Interviewer: The target is an X8 domain-containing protein: MNSPMLKILIALLLFTLSFQAYGQFEEWCIADEQTPDEELQRAMDWACEKGGADCSKIKVNQPCYLPNTLKDHASYAFNNYYQRFKHKGASCYFNAAAITTDLDPSHGSCKYELFP

The starting antibody Fv, numbered sequentially along each chain, is: VH: QVQLVESGGGVVRPGRSLRLSCAASGFPVNEYFINWVRQAPGKGLEWVAYISFRGSSIYYRDSVKGRFTISRDDSKNTLYLQMNSLRTEDTAVYYCARFPFPAPVPSPNQDDGSVWGLGTTVTVSS VL: DIVMTQSPLSLSVTPGEPASISCRSSQSLNIPFFPNFLDWYLQKPGHSPQLLIYLADNRDSGVPDRFSGSGSGTEYTLKISRVEAEDVGVYYCMQDLEFPDTFGQGTKLEIK

This is the structural model for those sequences.
């Protein structure tokens, strides 16, 4: 039965499912690969100190220390800041030093927070 | 109506202790960054101490480090400043204050307005 | 520690006239592509401090538009386009870039 009403109902269902998926989008905040190291360092330092991110896990012998790169450490710090404060209006901008992603950036022993 | 109210000030001799309270109304104190700022009689403002969101980081000015301790009681929505080994130079009005939310770019949805208490007076004299 | 230096330390203004207060920091309050971490406060006589301007040039909610902030790096200015009697008090700049937070010495504004 190829009813016009059935096509309309299917279209409405697909529209509402898309709307629900969009509204439940999970995202992390990570360093932009193109950002110069000087900017990443300053943004990460700010996030860990004045920004109130918990950067203990990127210290030596901690779960997120390896790989020992500025970009991976900055990504962890940016995400920790973003997840903790996003409901207070924090953004994943960091003056273009960071981007959002829906791909879980966790690796090895390093678990990136994702808060509801 | 958001509010901070300090209490616990008084007159004490050098070497004694006082505990200041900072009671918050209208917002949960553990979800904001709170500072202690003091003002000696006839002098300017001086930052004293800071506690971050959920207490993950605490900082003190060098002149009070080791003598002053911030703590928080979330069930009472109250911060405390324990002041030990008080000196005459600690004489001041002590304010607790919520500073603007620490963002690298102003956010249009930021709801962290500045809030200051009325202050509580601490006098340390022989 | 970042030293904040205000000038003038005292200002006497005729009502309706403009006023300008300068604040200089011992090091830049800016990180490239970040805002300037400089706030302005007014302490009216007998009151606690109140925020006027945050991040150098953003007025806090409820602050009259006759107040404006400007500057970058190490030099910042607070301007009052038309001083009113209610503007009397001590003005402080504060850096919020790094611990310890530091204030300028204050600028006392009086009406002539």
């Amino acid at each position: 039965m190829n009813s016009p009403m059935l096509k309309i109902l299917i279209a409405l269902l697909l529209f509402t499912l898309s709307f629900q998926a969009y509204g439940q989008f999970e995202e992390w905040c990570i360093a932009d690969e193109q950002t110069p190291d000087e900017e990443l360092q300053r943004a990460m330092d700010w996030a860990c100190e004045k920004g109130g991110a918990d950067c203990s896990k990127i210290k030596v012998n901690q779960p997120c220390y390896l790989p020992n790169t500025l970009k991976d450490h900055a990504s962890y710090a940016f995400n920790n800041y973003y997840q903790r404060f996003k409901h207070k209006g924090a953004s994943c901008y960091f003056n273009a030093a960071a981007i959002t992603t829906d791909l879980d950036p966790s690796h090895g022993s390093c678990k990136y927070e994702l808060f509801p | 109506q958001v509010q901070l109210v300090e209490s616990g000030g008084g007159v004490v001799r050098p070497g004694r202790s006082l505990r200041l309270s900072c009671a918050a109304s209208g917002f949960p104190v553990n979800e904001y960054f709170i500072n202690w700022v003091r003002q000696a009689p006839g002098k300017g403002l001086e930052w004293v101490a800071y506690i971050s969101f959920r207490g993950s980081s605490i900082y003190y000015r060098d002149s009070v480090k080791g003598r002053f301790t911030i703590s928080r009681d979330d069930s009472k929505n109250t911060l405390y400043l324990q002041m030990n080994s008080l000196r005459t130079e600690d004489t001041a009005v002590y304010y607790c204050a919520r500073f603007p939310f620490p963002a690298p770019v102003p956010s249009p949805n930021q709801d962290d307005g500045s809030v200051w208490g009325l202050g509580t007076t601490v006098t340390v004299s022989s | 520690d970042i030293v904040m230096t205000q000038s003038p330390l005292s200002l006497s203004v005729t009502p309706g006239e403009p006023a300008s207060i300068s604040c200089r920091s011992s090091q830049s309050l800016n990180i490239p592509f970040f805002p300037n971490f400089l706030d302005w406060y007014l302490q009216k006589p007998g009151h606690s401090p109140q925020l006027l301007i945050y991040l150098a040039d953003n007025r806090d909610s409820g602050v009259p538009d006759r107040f404006s902030g400007s500057g970058s790096g190490t030099e910042y200015t607070l301007k009052i386009s038309r001083v009113e009697a209610e503007d009397v008090g001590v003005y402080y700049c504060m850096q919020d870039l790094e611990f310890p937070d530091t204030f300028g010495q204050g600028t006392k504004l009086e009406i002539k």

Designer: Nothing here is measured; the structures and outcomes all come from computational prediction.

Interviewer: Does the mutant with heavy E31D and light I31Y hold on to the target more tightly?

Designer: The prediction is yes, and it becomes the working design. In CDR-L1, light I31 rests against target R42 and W46, while the tyrosine keeps only R42. Heavy P102 picks up a contact with target W46. Heavy position 31, in CDR-H1, just grazes target K88 with either acid. The rearrangement around target W46 may help, but neither mutation can be credited alone.

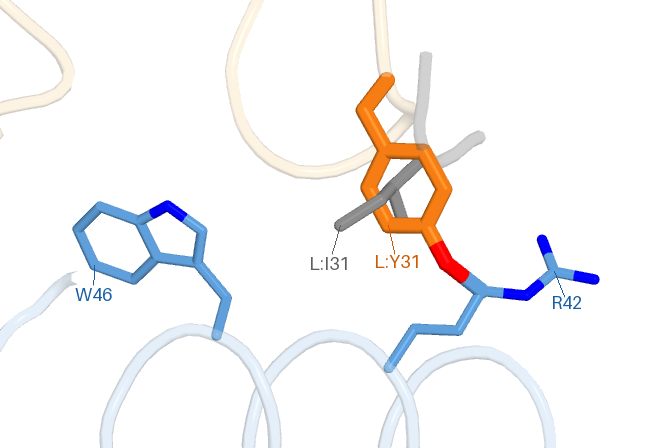
Light I31Y near target R42 and W46, with the old side chain gray, the new one orange and target residues blue. Each close-up shows one of several predicted models, with close polar atoms joined by dashes; the text counts only contacts that most of the models share.

Interviewer: Is the mutant with heavy D31W and heavy V105N a stronger or weaker binder than the working design?

Designer: Weaker, by prediction, so it is dropped. Heavy D31 only brushes target K88, and heavy V105 in CDR-H3 has no consistent partner. The mutant cannot be placed reliably on the target, and such sparse original contacts do little to explain why.

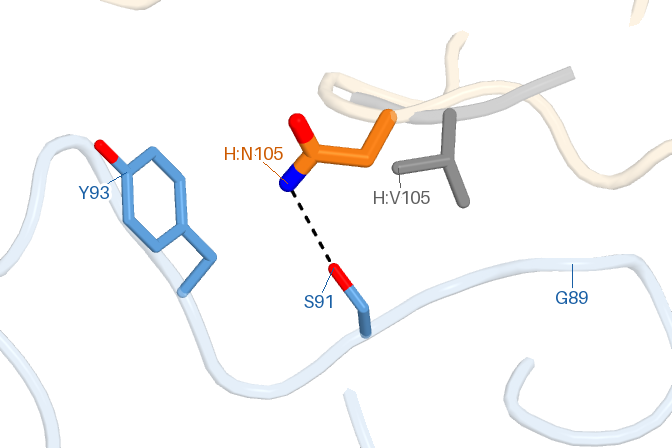
Heavy V105N with target G89, S91 and Y93.

Interviewer: Explain what heavy F33L and heavy F101I do to binding.

Designer: They leave predicted binding about the same, and the working design stays. Heavy F33 in CDR-H1 covers target G51, G52 and F85, whereas leucine reaches only F85. Heavy F101 in CDR-H3 lies against target Y81, F85, K88 and A90, and isoleucine keeps all but Y81. Elsewhere, the heavy chain gains contacts with target D54, R84 and K88, while the light chain loses some with target F94 and N95. This suggests that sizeable aliphatic side chains can stand in for both rings.

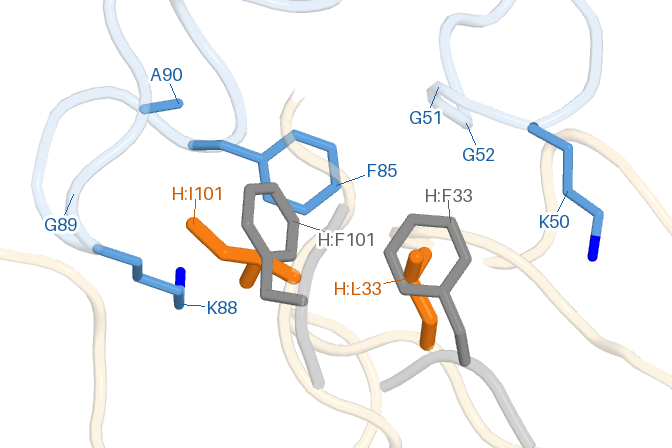
Heavy F101I and F33L with target G51, G52, F85, K88 and A90.

Interviewer: Do heavy Y32E and heavy F101S give a tighter hold?

Designer: Seemingly not; the modelled grip loosens greatly. Heavy Y32 in CDR-H1 hydrogen-bonds to target K88, which heavy F101 also touches. The mutant has no trustworthy pose. Serine is probably too small and polar to cover the patch around target F85, though losing the tyrosine may matter too.

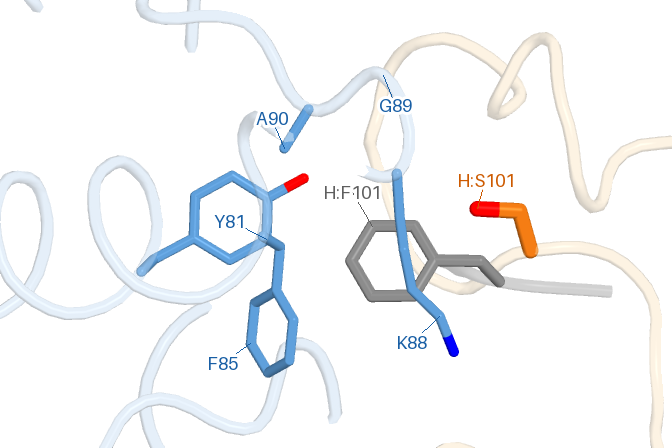
Heavy F101S with target Y81, F85, K88 and A90.

Interviewer: Is the binder stronger or weaker with heavy F53V and heavy F101V?

Designer: Far weaker in the prediction, with no dependable placement. Heavy F53 in CDR-H2 leans on target R84 and F85, so both of the replaced rings touch target F85. Valine is hydrophobic but short, and shrinking both probably leaves that surface poorly covered.

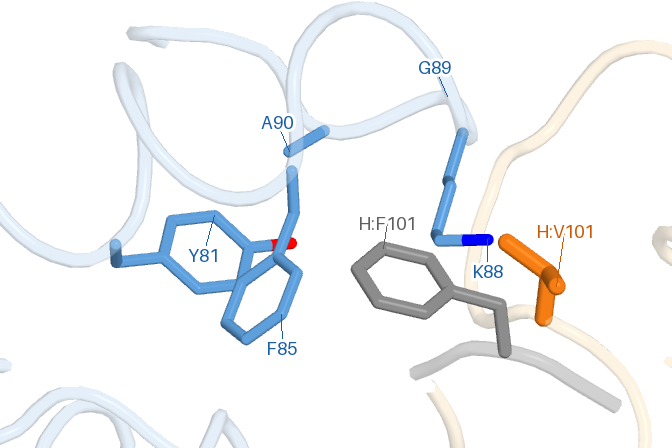
Heavy F101V, laid onto the earlier design's pose, with target Y81, F85, K88 and A90.

Interviewer: What do heavy A103V and light L97F do to binding?

Designer: They are predicted to impair it severely. Heavy A103 in CDR-H3 lightly touches target Y81 and G89, and light L97 in CDR-L3 skims target W46 and K50. Both mutations add bulk, so crowding is plausible, but the mutant's pose is too uncertain to locate any clash.

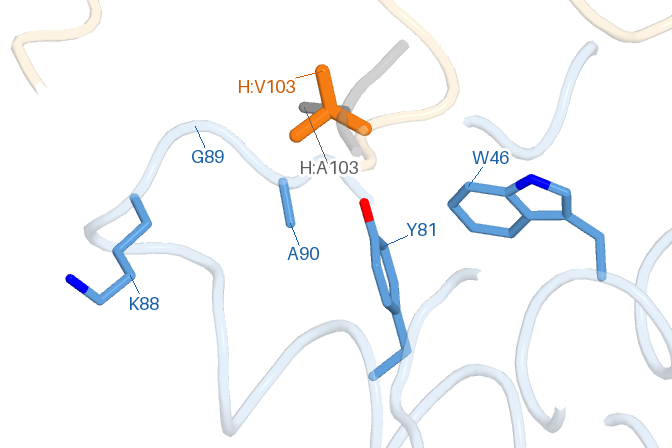
Heavy A103V with target W46, Y81, K88, G89 and A90.

Interviewer: Does the mutant with heavy F101P and heavy S107N hold on more tightly?

Designer: Apparently not; its computed grip is much looser, and no convincing pose emerges. In the working design, heavy S107 in CDR-H3 sits against target G89, beside the patch under heavy F101. Proline offers less surface than phenylalanine and constrains the backbone, so it may distort the loop. The larger asparagine could also fit poorly.

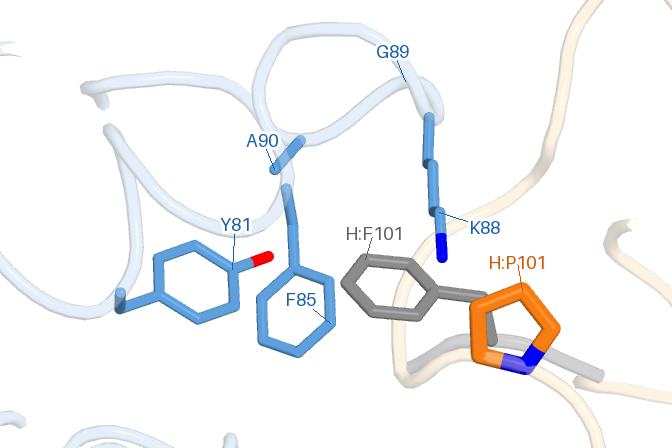
Heavy F101P with target Y81, F85, K88, G89 and A90.

Interviewer: Is heavy F33L with light D96N stronger or weaker than the working design?

Designer: Neither; it is predicted to be about on par, and is not kept. The leucine only grazes target K50 and F85. In CDR-L3, the salt bridge from light D96 to target K50 becomes a hydrogen bond. Heavy Y32 and S56 gain packing on target K88 and D54 respectively, but heavy P102 loses its contact with target K50 and its backbone hydrogen bond to target Y81. Heavy R54 also comes near the like-charged target R84. These gains and losses may roughly cancel.

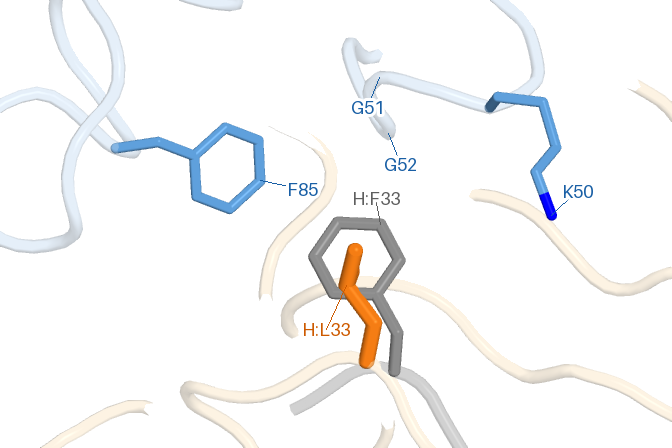
Heavy F33L with target K50, G51, G52 and F85.

Interviewer: Explain the effect of heavy F53I with heavy F101V.

Designer: Predicted binding is badly impaired, and the mutant has no reliable pose. Again, two rings that touch target F85 are removed together. Isoleucine at heavy 53 is one carbon larger than the earlier valine, but that does not rescue the pair. Both mutants share heavy F101V, so they cannot tell us whether heavy 53 alone tolerates change.

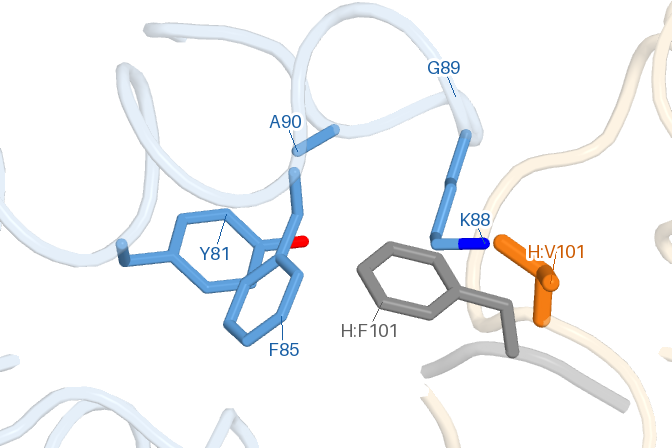
Heavy F101V, overlaid on the earlier design's pose, with target Y81, F85, K88 and A90.

Interviewer: Do heavy F101Y and light F33V tighten the hold?

Designer: Seemingly not; the predicted grip loosens. The tyrosine gives up phenylalanine's broad packing and merely brushes target G51 and F85. Heavy P102 loses its contacts with target W46 and Y81, and heavy F33 leaves target G51. In CDR-L1, light 33 moves from target N95 to W46 and F94, while light Y31 and P32 gain contacts with target N95. With the losses concentrated in the heavy chain, I infer that the added hydroxyl suits this patch poorly, though it is not tested alone.

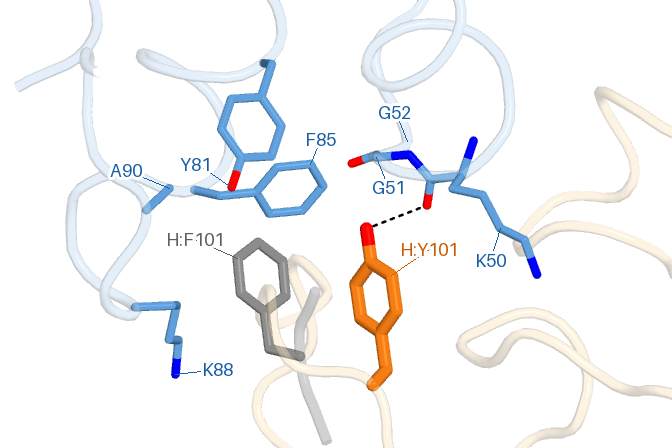
Heavy F101Y with target G51, Y81, F85, K88 and A90.

Interviewer: Is the mutant with heavy D31Q and heavy P102M stronger or weaker?

Designer: Much weaker, as modelled, with no clear placement. Heavy D31 hardly reaches target K88, but heavy P102 in CDR-H3 nestles against target W46 and K50 and makes a backbone hydrogen bond to target Y81. Proline may hold the loop in a shape that flexible methionine cannot, although the lost charge at heavy 31 could contribute.

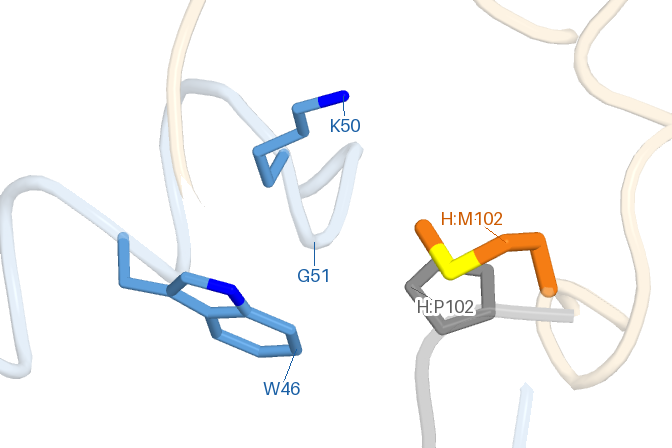
Heavy P102M, laid onto the earlier design's pose, with target W46, K50 and G51.

Interviewer: What do light L97D and light D101Y do to binding?

Designer: They sharply impair computed binding, leaving the pose unresolved. Light D101 in CDR-L3 forms a salt bridge with target K50, which tyrosine cannot reproduce. Light L97 only skims target W46 and K50, and an acid there does not save the pair. The placement of negative charge may matter more than its total.

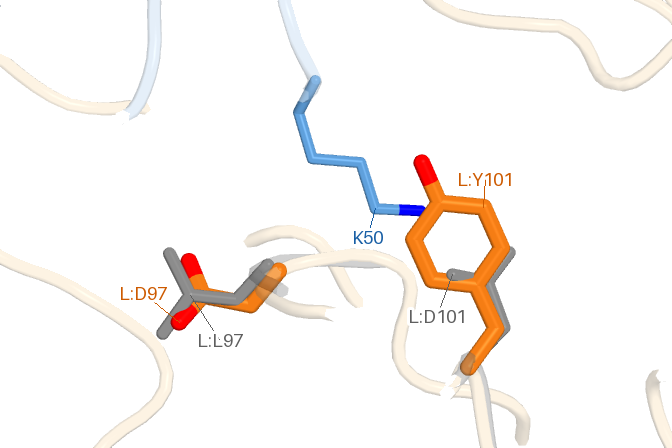
Light L97D and D101Y, overlaid on the earlier design's pose, with target K50.

Interviewer: Does heavy F101Y with light D96Q hold the target more tightly?

Designer: Apparently not; the modelled grip is far looser, with no credible pose. The pair alters both the ring on target F85 and a salt bridge to target K50. Asparagine at light 96 is tolerated in another pairing, so charge loss alone seems an incomplete explanation. Glutamine's extra length, the tyrosine's hydroxyl or both could be responsible.

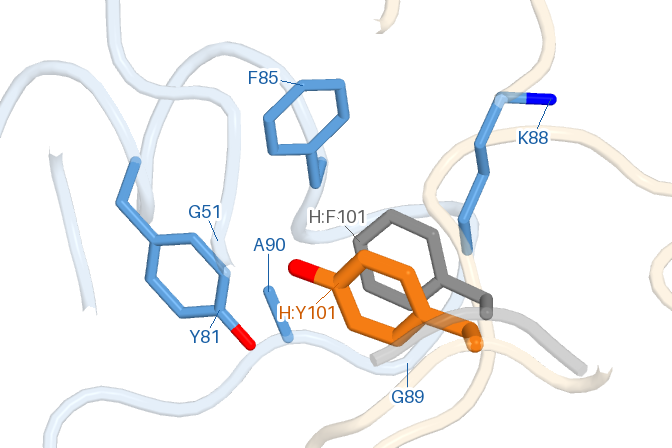
Heavy F101Y, laid onto the earlier design's pose, with target G51, Y81, F85 and K88.

Interviewer: Is the binder stronger or weaker with heavy R54G and light L97V?

Designer: Stronger, by prediction, and both mutations enter the working design. Heavy 54 in CDR-H2 has no lasting contact before or after, and light 97 still only grazes target W46 and K50. Heavy S107 gains target K88, while heavy F101 loses target Y81 and A90 and heavy P102 loses target K50. These contacts do not explain the gain. Removing a positive charge near target R84 might help, but that is conjecture.

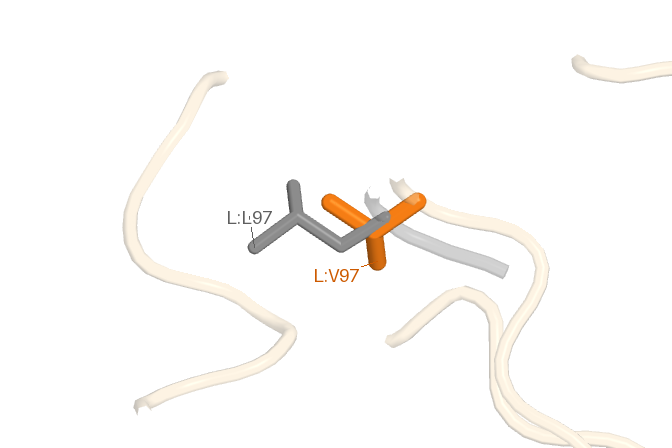
Light L97V, with no target residue near enough to be drawn.

Interviewer: Explain what heavy F101I and heavy A103I do to binding.

Designer: They enhance predicted binding, and both are kept. Isoleucine at heavy 101 preserves the ring's contacts with target F85 and K88. Heavy 103 goes from touching target G89 to lying against target F85, K88 and A90, while heavy S107 lets go of target K88. The two isoleucines appear to cover the patch jointly. Heavy 103 can therefore take bulk in this setting, so the earlier loss with heavy A103V may reflect its partner, light L97F, or its different neighbours.

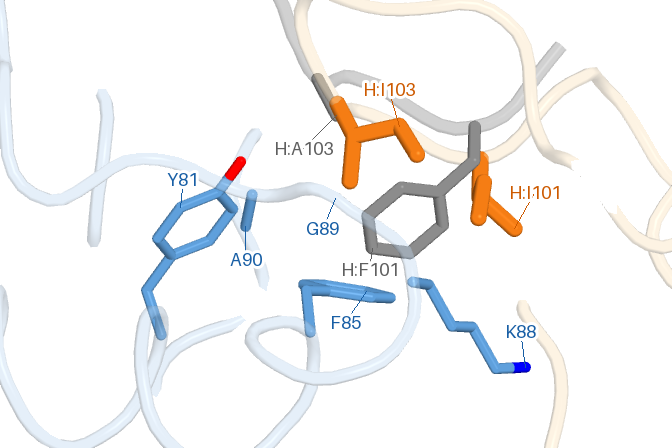
Heavy A103I and F101I with target Y81, F85, K88, G89 and A90.

Interviewer: Which design comes out best overall?

Designer: The one carrying heavy E31D, R54G, F101I and A103I with light I31Y and L97V. It is predicted to bind far better than the start, with moderate confidence in the modelled interface. Its sequence is: VH: QVQLVESGGGVVRPGRSLRLSCAASGFPVNDYFINWVRQAPGKGLEWVAYISFGGSSIYYRDSVKGRFTISRDDSKNTLYLQMNSLRTEDTAVYYCARFPIPIPVPSPNQDDGSVWGLGTTVTVSS VL: DIVMTQSPLSLSVTPGEPASISCRSSQSLNYPFFPNFLDWYLQKPGHSPQLLIYLADNRDSGVPDRFSGSGSGTEYTLKISRVEAEDVGVYYCMQDVEFPDTFGQGTKLEIK

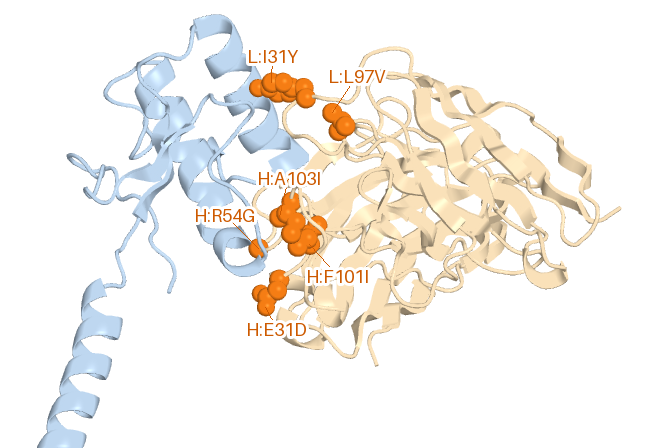
The whole final complex, with the target pale blue, the binder pale orange and side chains that differ from the start as orange spheres.

Interviewer: What does this target want from a binder?

Designer: The predictions favor substantial hydrophobic side chains around target F85, K88 and A90, where even lysine offers a nonpolar stem. Heavy I101 and I103 fill that role, flanked by heavy F33 on target G51, G52 and F85 and heavy F53 on target R84. Heavy P102 links that patch to target W46, which is also covered by the rings of light Y31, P32, F33 and F37. At target K50, the favored design keeps two acids, light D96 and D101, although asparagine at light 96 appears tolerable.

The predictions disfavor mutants with serine, valine, proline or tyrosine at heavy 101, including those that shrink heavy 53 alongside it. They also disfavor those with methionine at heavy 102, tyrosine at light 101, or phenylalanine or aspartate at light 97. Every mutation comes paired with another, so these preferences for single positions remain inferences.